# Side-chain changes at the interface of a minibinder

The target was a putative restriction endonuclease domain-containing protein from Streptomyces.

Target sequence: MGAQTSVAPKASASSWPVPPQGGWTADDLDRLPDLPPHTELIDGSLVFVRPQTIFHERATDYFKWQLQSLAPADFEVFRELTIDIDRQNRPEPEVVVVRGNVVEDANQTRFPVAAVILAIEVVSEDSVSRDRETKPLKYARAKIPHYWRVENEKGRAAVHAFELEPTTGTYTSVGIFRERMKTDVPFSVDLDLTQIRTRRATPQ

Starting binder sequence: QRLNFKKEEDLIEFIRRMFEVFAKYAFKLLKKGVTVIVSLKPDHRGIKVGDREYTVPKRPEMTVEEFLDALRAVLEEALRRV

Folding the sequences together gives this model.
């Protein structure tokens, strides 16, 4: 017979020094000094990202500048700045497009997710699962209207573009663009994707 | 010192010490070209380095120093294998 015990087997009785339920929180990050640059918080896990490839650098710069030149005047484009989704999710997409009217402090290092119009991720070998599955689910749940996933297909960019379906709360494909990306969402876009990999070769 | 903190100040100090260990090894691992994911949740105490996952040992009566030593050992093993 047993005098019975309470339920929660170890969360309350354990002397384990863990963050509050579900992992690390955004408040924990704000209290911690000297984290490596570009540290992300995803579902309470800290992600320290490896150095970027040349493809990443080219794609990130290309989308930053091209979209800034095409965007309506009240939209602003940033590279590698953090989005505040919730207490356990603070990702850092390669490129974000935000409404400019919520950017009022140049010392600001994060954006509220409600201001985000488009998030762009550039896939690397060790981010495939996050960029194809985890992050789009987070972005859709956070109601970010547009998501682009840029993949490296043997040195050529392929953009998988998605738009949020508000009824289901999931992303639906707008298209896959390989050499030219022409679309009217989130605004009028006509991009020559071959410029991401094109550089002049030195003649032999 | 045991890992059952009664004051928030002691928990914050432990977290700070833990991240000092992480900072030392995270920079070394990132220079080797791998992504490091740290998950310390009630049901999972893992560190993923590239494609490999490591578990930080847990014992009921573990002291702060014993935990930090276990964390260092896991990170050193990960660094050796990259």

All structures and outcomes here were computed from predictions of the interface, not measured.

## 1. Phe19Leu

Phe19, in the binder's first helix, lay against target Trp24, Leu32, Leu35 and Leu46. The predicted change in binding for Phe19Leu was negligible, so the starting design remained the reference, the best design so far.

The pose shifted, and leucine reached only target Trp24 and Leu32. A smaller hydrophobic side chain apparently sufficed.

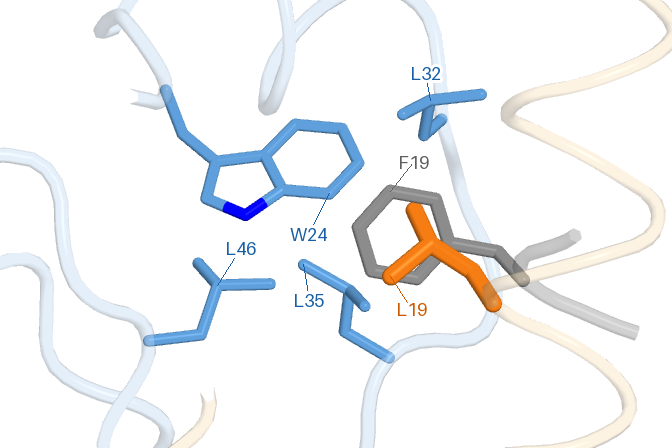
Phe19Leu with target Trp24, Leu32, Leu35 and Leu46, showing the old side chain in gray, the new in orange and target residues in blue. Dashes in these pictures mark polar contacts in a single prediction; the text goes by what most predictions agree on, which may be fewer bonds.

## 2. Val36Arg

Val36, in the binder's first strand, touched target Phe48 and shared a backbone hydrogen bond with it. With Val36Arg in place, predicted binding was weaker than for the reference.

The variant could not be placed reliably. A long, charged side chain may have disturbed the pairing of binder and target strands.

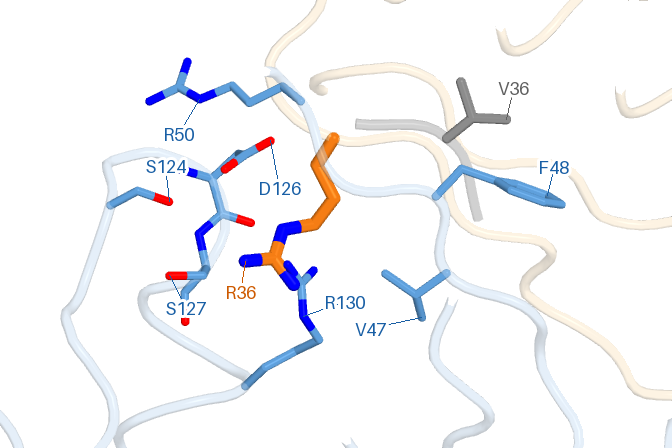
Val36Arg overlaid on the reference pose, near target Val47, Phe48, Arg50 and Asp126.

## 3. Phe22Ile

Phe22, in the binder's first helix, had no consistent target contact. The binder bearing Phe22Ile was predicted to hold the target far better and became the reference.

In a shifted pose, isoleucine rested against target Phe48. Its compact, branched shape probably let the helix sit better on this hydrophobic surface.

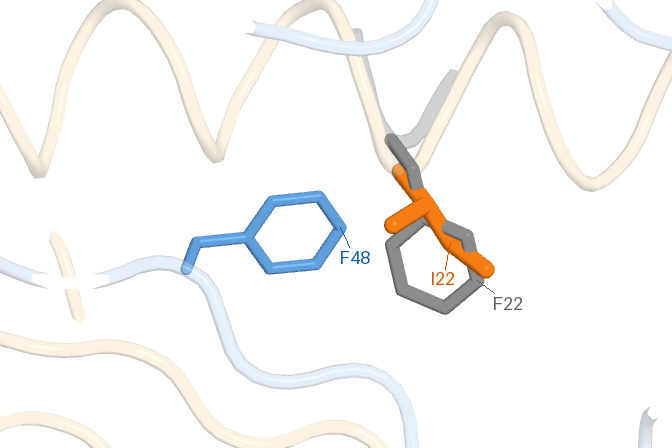
Phe22Ile beside target Phe48, with the old binder overlaid on the new pose.

## 4. Ala26Leu/Val38Phe

Binder Ala26, in the first helix, touched target Phe48, while binder Val38, in the first strand, paired its backbone with target Leu46. Taken together, Ala26Leu/Val38Phe hurt predicted binding and was dropped.

The leucine reached target Pro36 and Phe48, and the backbone bond survived. However, the pose moved: binder Ile22 lost target Phe48, and binder Phe27 and Leu30 lost target Pro36. Extra bulk at either position may have displaced them.

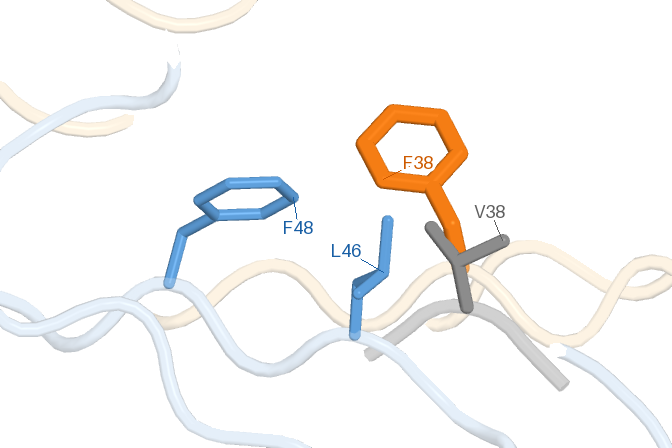
Val38Phe with target Leu46 and Phe48.

## 5. Val38Asn/Arg59Phe

Binder Val38 hydrogen-bonded to the backbone of target Leu46, whereas binder Arg59 lay in a loop without lasting target contact. For Val38Asn/Arg59Phe, the computed result was a large decrease in binding.

No reliable pose emerged. Asparagine is polar and favors strands less than valine does, a possible cause, but this step alone could not separate the changes.

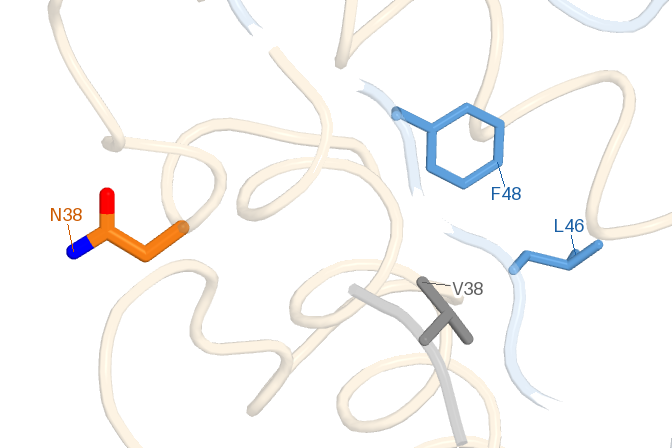
Val38Asn overlaid on the reference pose, near target Leu46 and Phe48.

## 6. Glu61Asp

Glu61, in a binder loop, had no regular partner on the target. With Glu61Asp in place, modelled binding was about that of the reference, which was kept.

The pose shifted, but aspartate found no partner either, so shortening this acidic side chain probably mattered little.

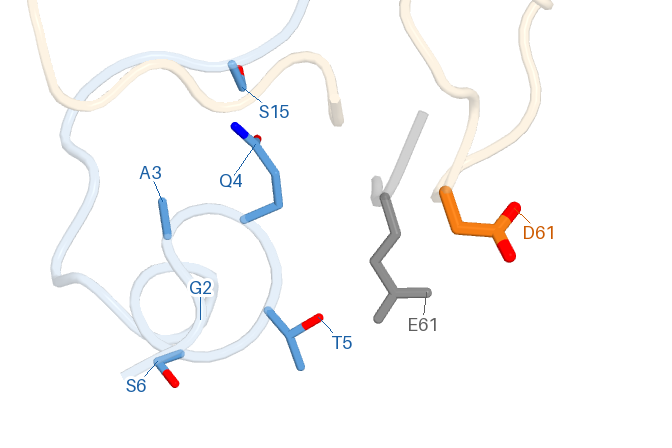
Glu61Asp with target Gly2 through Ser6 and Ser15.

## 7. Pro60Glu

Neighboring binder Pro60 also lacked a stable target contact. The binder bearing Pro60Glu was expected to stick about as well as the reference and did not replace it.

Glutamate gained no contact, suggesting that the interface did not depend on proline's rigidity here.

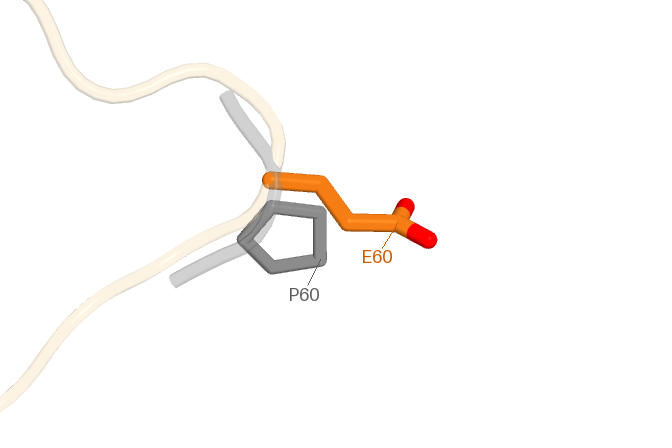
Pro60Glu with the old binder overlaid on the new pose and no target residue close enough to draw.

## 8. Glu61Phe

Glu61Phe put an aromatic ring in place of binder Glu61, which did not engage the target. It left predicted binding essentially unchanged and was not kept.

The ring formed no lasting contact. Added hydrophobicity presumably offered little without a surface to settle against.

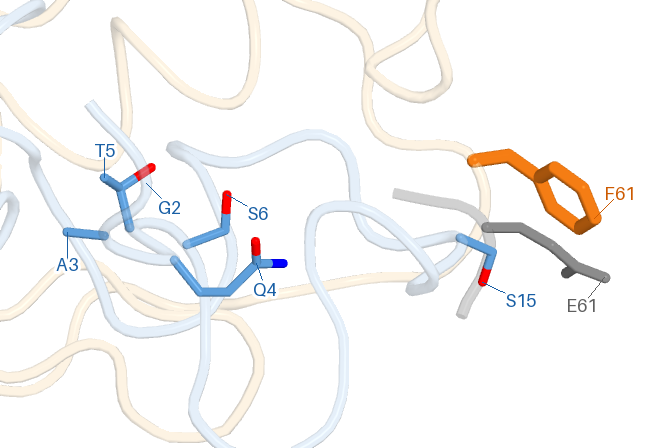
Glu61Phe with target Gly2 through Ser6 and Ser15.

## 9. Leu3Ile

Binder Leu3, in a loop, only grazed target Val18. The computed effect of Leu3Ile on binding was close to none, and the reference stood.

Isoleucine lost even that marginal contact, which had probably contributed little.

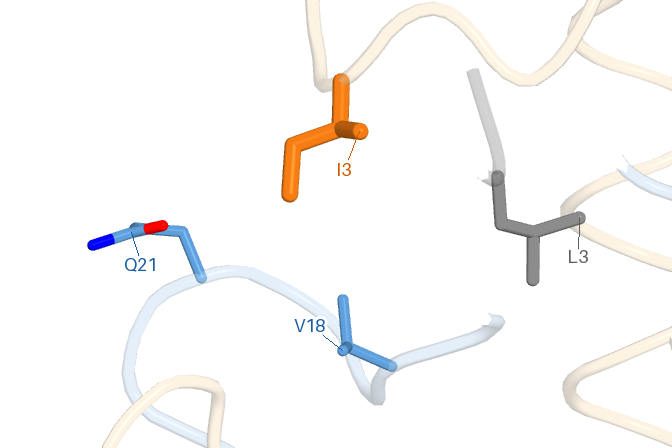
Leu3Ile near target Val18 and Gln21, with the old binder overlaid on the new pose.

## 10. Arg59Phe

Binder Arg59, a loop residue with no settled target contact, was now changed alone. With Arg59Phe in place, predicted binding roughly matched the reference, which stayed.

The pose moved, but phenylalanine did not engage the target. This neutral result pointed to Val38Asn as the likely source of the large loss in step 5.

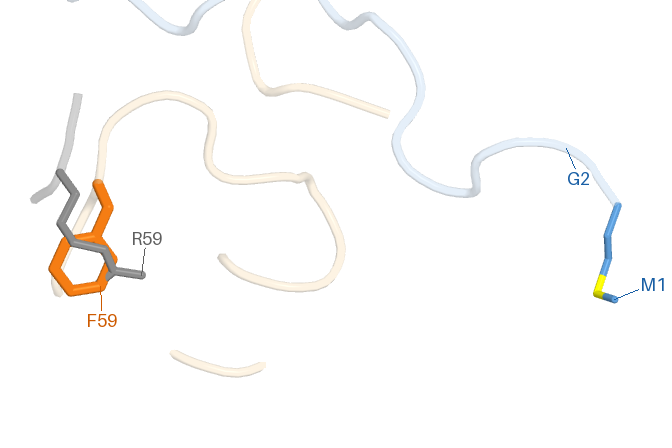
Arg59Phe with target Met1 and Gly2.

## 11. Ile15Arg/Phe19Leu

In the binder's first helix, Ile15 touched target Trp24, and Phe19 touched target Trp24, Leu32, Leu35 and Leu46. The binder bearing Ile15Arg/Phe19Leu was predicted to stick far better and became the reference.

In a shifted pose, arginine formed a salt bridge with target Asp28, and leucine lay against target Trp24, Asp28, Leu32 and Leu35. Binder Leu3 also settled against target Val18. Since Phe19Leu was neutral in step 1, the charge pairing was a plausible cause. However, Ile15Arg was not tested alone, and the smaller leucine may have helped accommodate it.

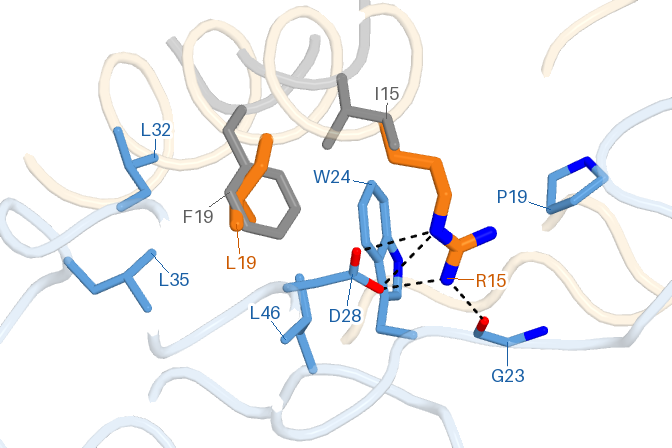
Ile15Arg/Phe19Leu with target Trp24, Asp28, Leu32, Leu35 and Leu46.

## 12. Phe5His

Binder Phe5, in a loop, brushed target Val18. Phe5His made no appreciable difference to modelled binding and was not carried forward.

Histidine held no contact. As the pose shifted, binder Phe14 met target Pro17 and binder Pro42 met target Pro19, while binder Leu3 left target Val18. These peripheral exchanges may have balanced out.

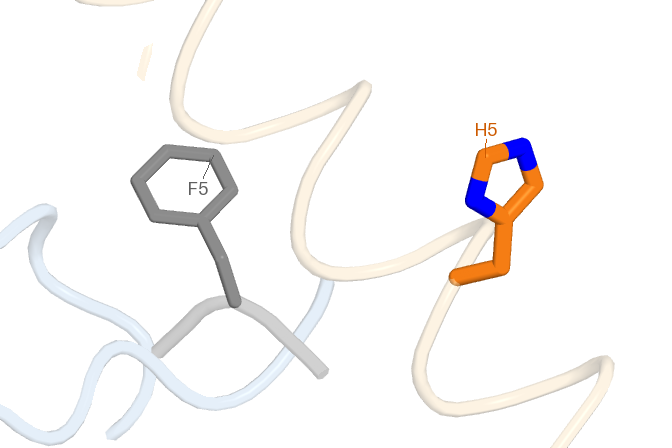
Phe5His with the old binder overlaid on the new pose and no target residue near enough to show.

## 13. Ile37Glu

Ile37, in the binder's first strand, leaned on target Val47. The predicted change in binding for Ile37Glu was negligible, leaving the reference in place.

Glutamate kept that contact and added a salt bridge to target Arg130, while binder Leu3 lost target Val18. The cost of stripping water from the charges may have offset the new attraction.

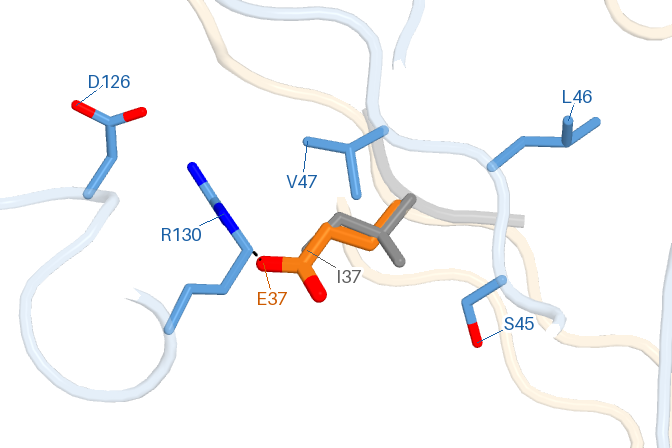
Ile37Glu with target Ser45, Val47, Asp126 and Arg130.

## 14. Ile22Phe

Binder Ile22 now touched both Trp24 and Phe48 of the target. With Ile22Phe restoring the starting residue, computed binding was weaker than for the reference.

Phenylalanine touched the same residues in a shifted pose, so these contacts did not explain the loss. As in step 3, isoleucine's shape seemed the better fit.

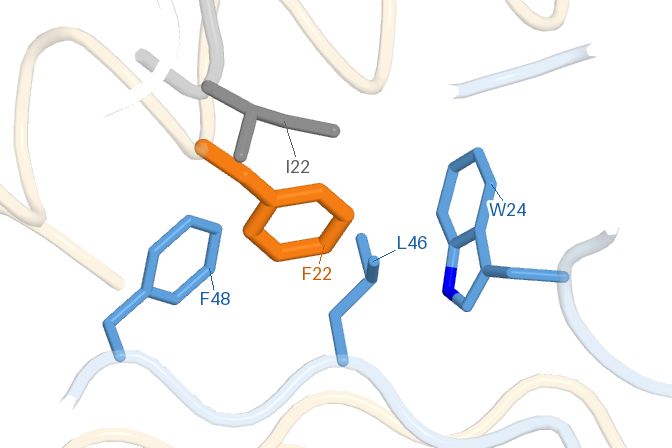
Ile22Phe with target Trp24, Leu46 and Phe48.

## 15. Glu20Ala/Val36Ser

Binder Glu20, in the first helix, rested on target Leu32, and binder Val36 held target Phe48 through packing and a backbone hydrogen bond. The binder bearing Glu20Ala/Val36Ser was predicted to stick far worse than the reference.

Alanine still touched target Leu32, but serine lost the backbone bond and only skimmed target Phe48, Val49 and Asp126. In the altered pose, binder Thr35 also let go of target Val49 and Arg50. This suggested that a small polar residue loosened the strand pairing, although neither change was isolated here.

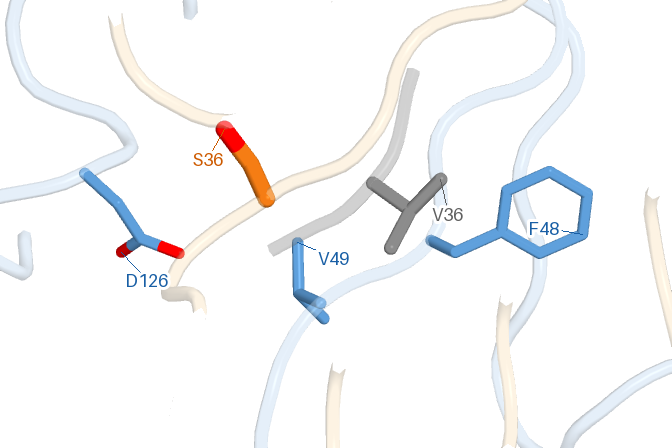
Val36Ser with target Phe48, Val49 and Asp126.

## 16. Phe27Lys

Phe27, in the binder's first helix, lay on target Leu35 and Pro36. Phe27Lys neither clearly helped nor hurt predicted binding and was not adopted.

Lysine still touched target Pro36 and engaged target Asp34 through packing, a salt bridge and a hydrogen bond to its backbone. Polar contacts apparently replaced hydrophobic ones of similar worth.

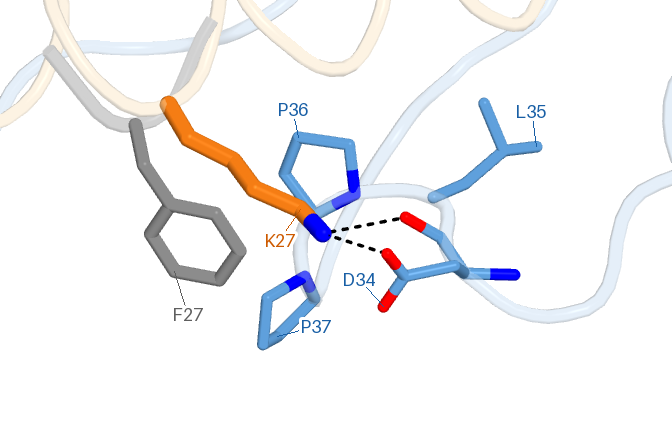
Phe27Lys with target Asp34, Leu35, Pro36 and Pro37.

## 17. Arg45Leu

Arg45, in the binder's second strand, had no persistent target contact in the reference. For Arg45Leu, the computed result was an increase in binding, and this variant became the reference.

Leucine nestled against target Trp24, and the pose shifted. The backbones of binder Val38 and Leu40 gained hydrogen bonds to target Trp24 and Gly23, respectively, while binder Lys41 lost its bond to target Asp43. Covering the tryptophan with a nonpolar side chain may have drawn this target loop closer.

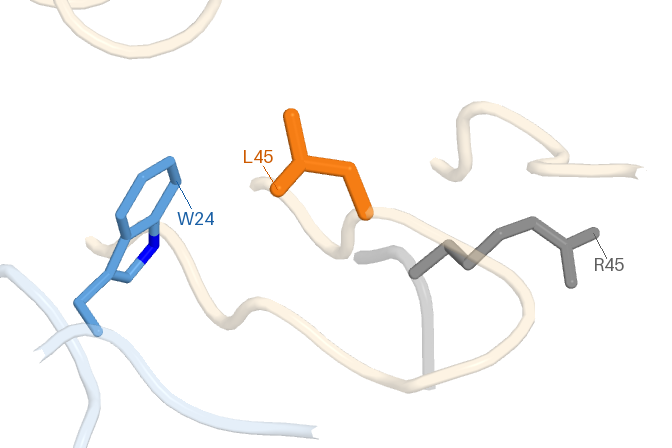
Arg45Leu beside target Trp24, with the old binder overlaid on the new pose.

## 18. Glu20Ala

Binder Glu20 still rested on target Leu32. With Glu20Ala alone in place, predicted binding was about the same as for the reference, which was retained.

Alanine hardly reached target Leu32, so that contact seemed dispensable. Although the reference had since changed, this implicated Val36Ser in the large loss of step 15.

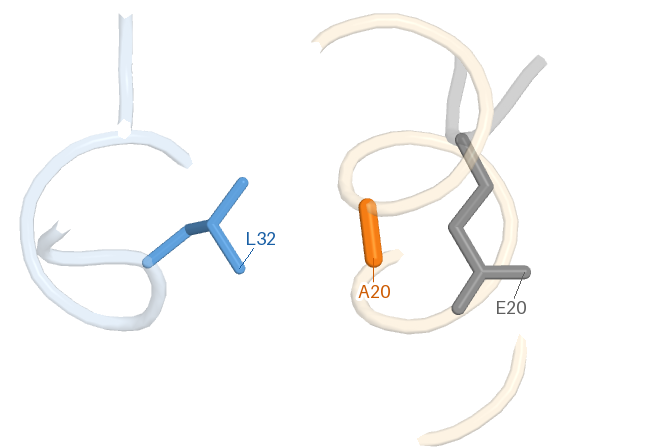
Glu20Ala with target Leu32.

## What this target wants from a binder

The best design overall came from step 17 and carried Ile15Arg/Phe19Leu/Phe22Ile/Arg45Leu. Its interface was confidently modelled, and its predicted binding was far better than that of the start.

Final binder sequence: QRLNFKKEEDLIEFRRRMLEVIAKYAFKLLKKGVTVIVSLKPDHLGIKVGDREYTVPKRPEMTVEEFLDALRAVLEEALRRV

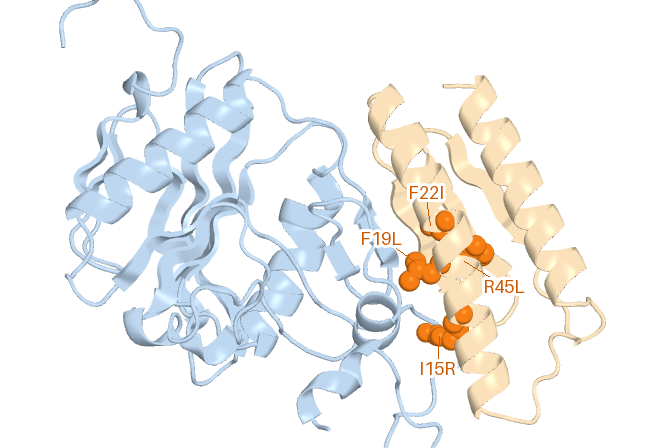
The whole final complex, with the target pale blue, the binder pale orange and side chains that differ from the start as orange spheres.

The predictions favored aliphatic side chains over the hydrophobic surface formed by target Trp24, Leu32, Leu35 and Phe48. On the binder, that meant isoleucine rather than phenylalanine at 22 and leucine rather than arginine at 45. They also favored binder Arg15, paired with target Asp28, in combination with leucine at binder position 19.

Along target Ser45 to Phe48, they favored a paired binder strand with valine at 36 and 38. Variants with polar or charged residues at those positions, or with added bulk at 26 and 38 together, had weaker predicted binding, making these the changes to avoid. New salt bridges from binder positions 27 and 37 brought no clear predicted gain, nor did the changes tried at 3, 5, 20 and 59 to 61.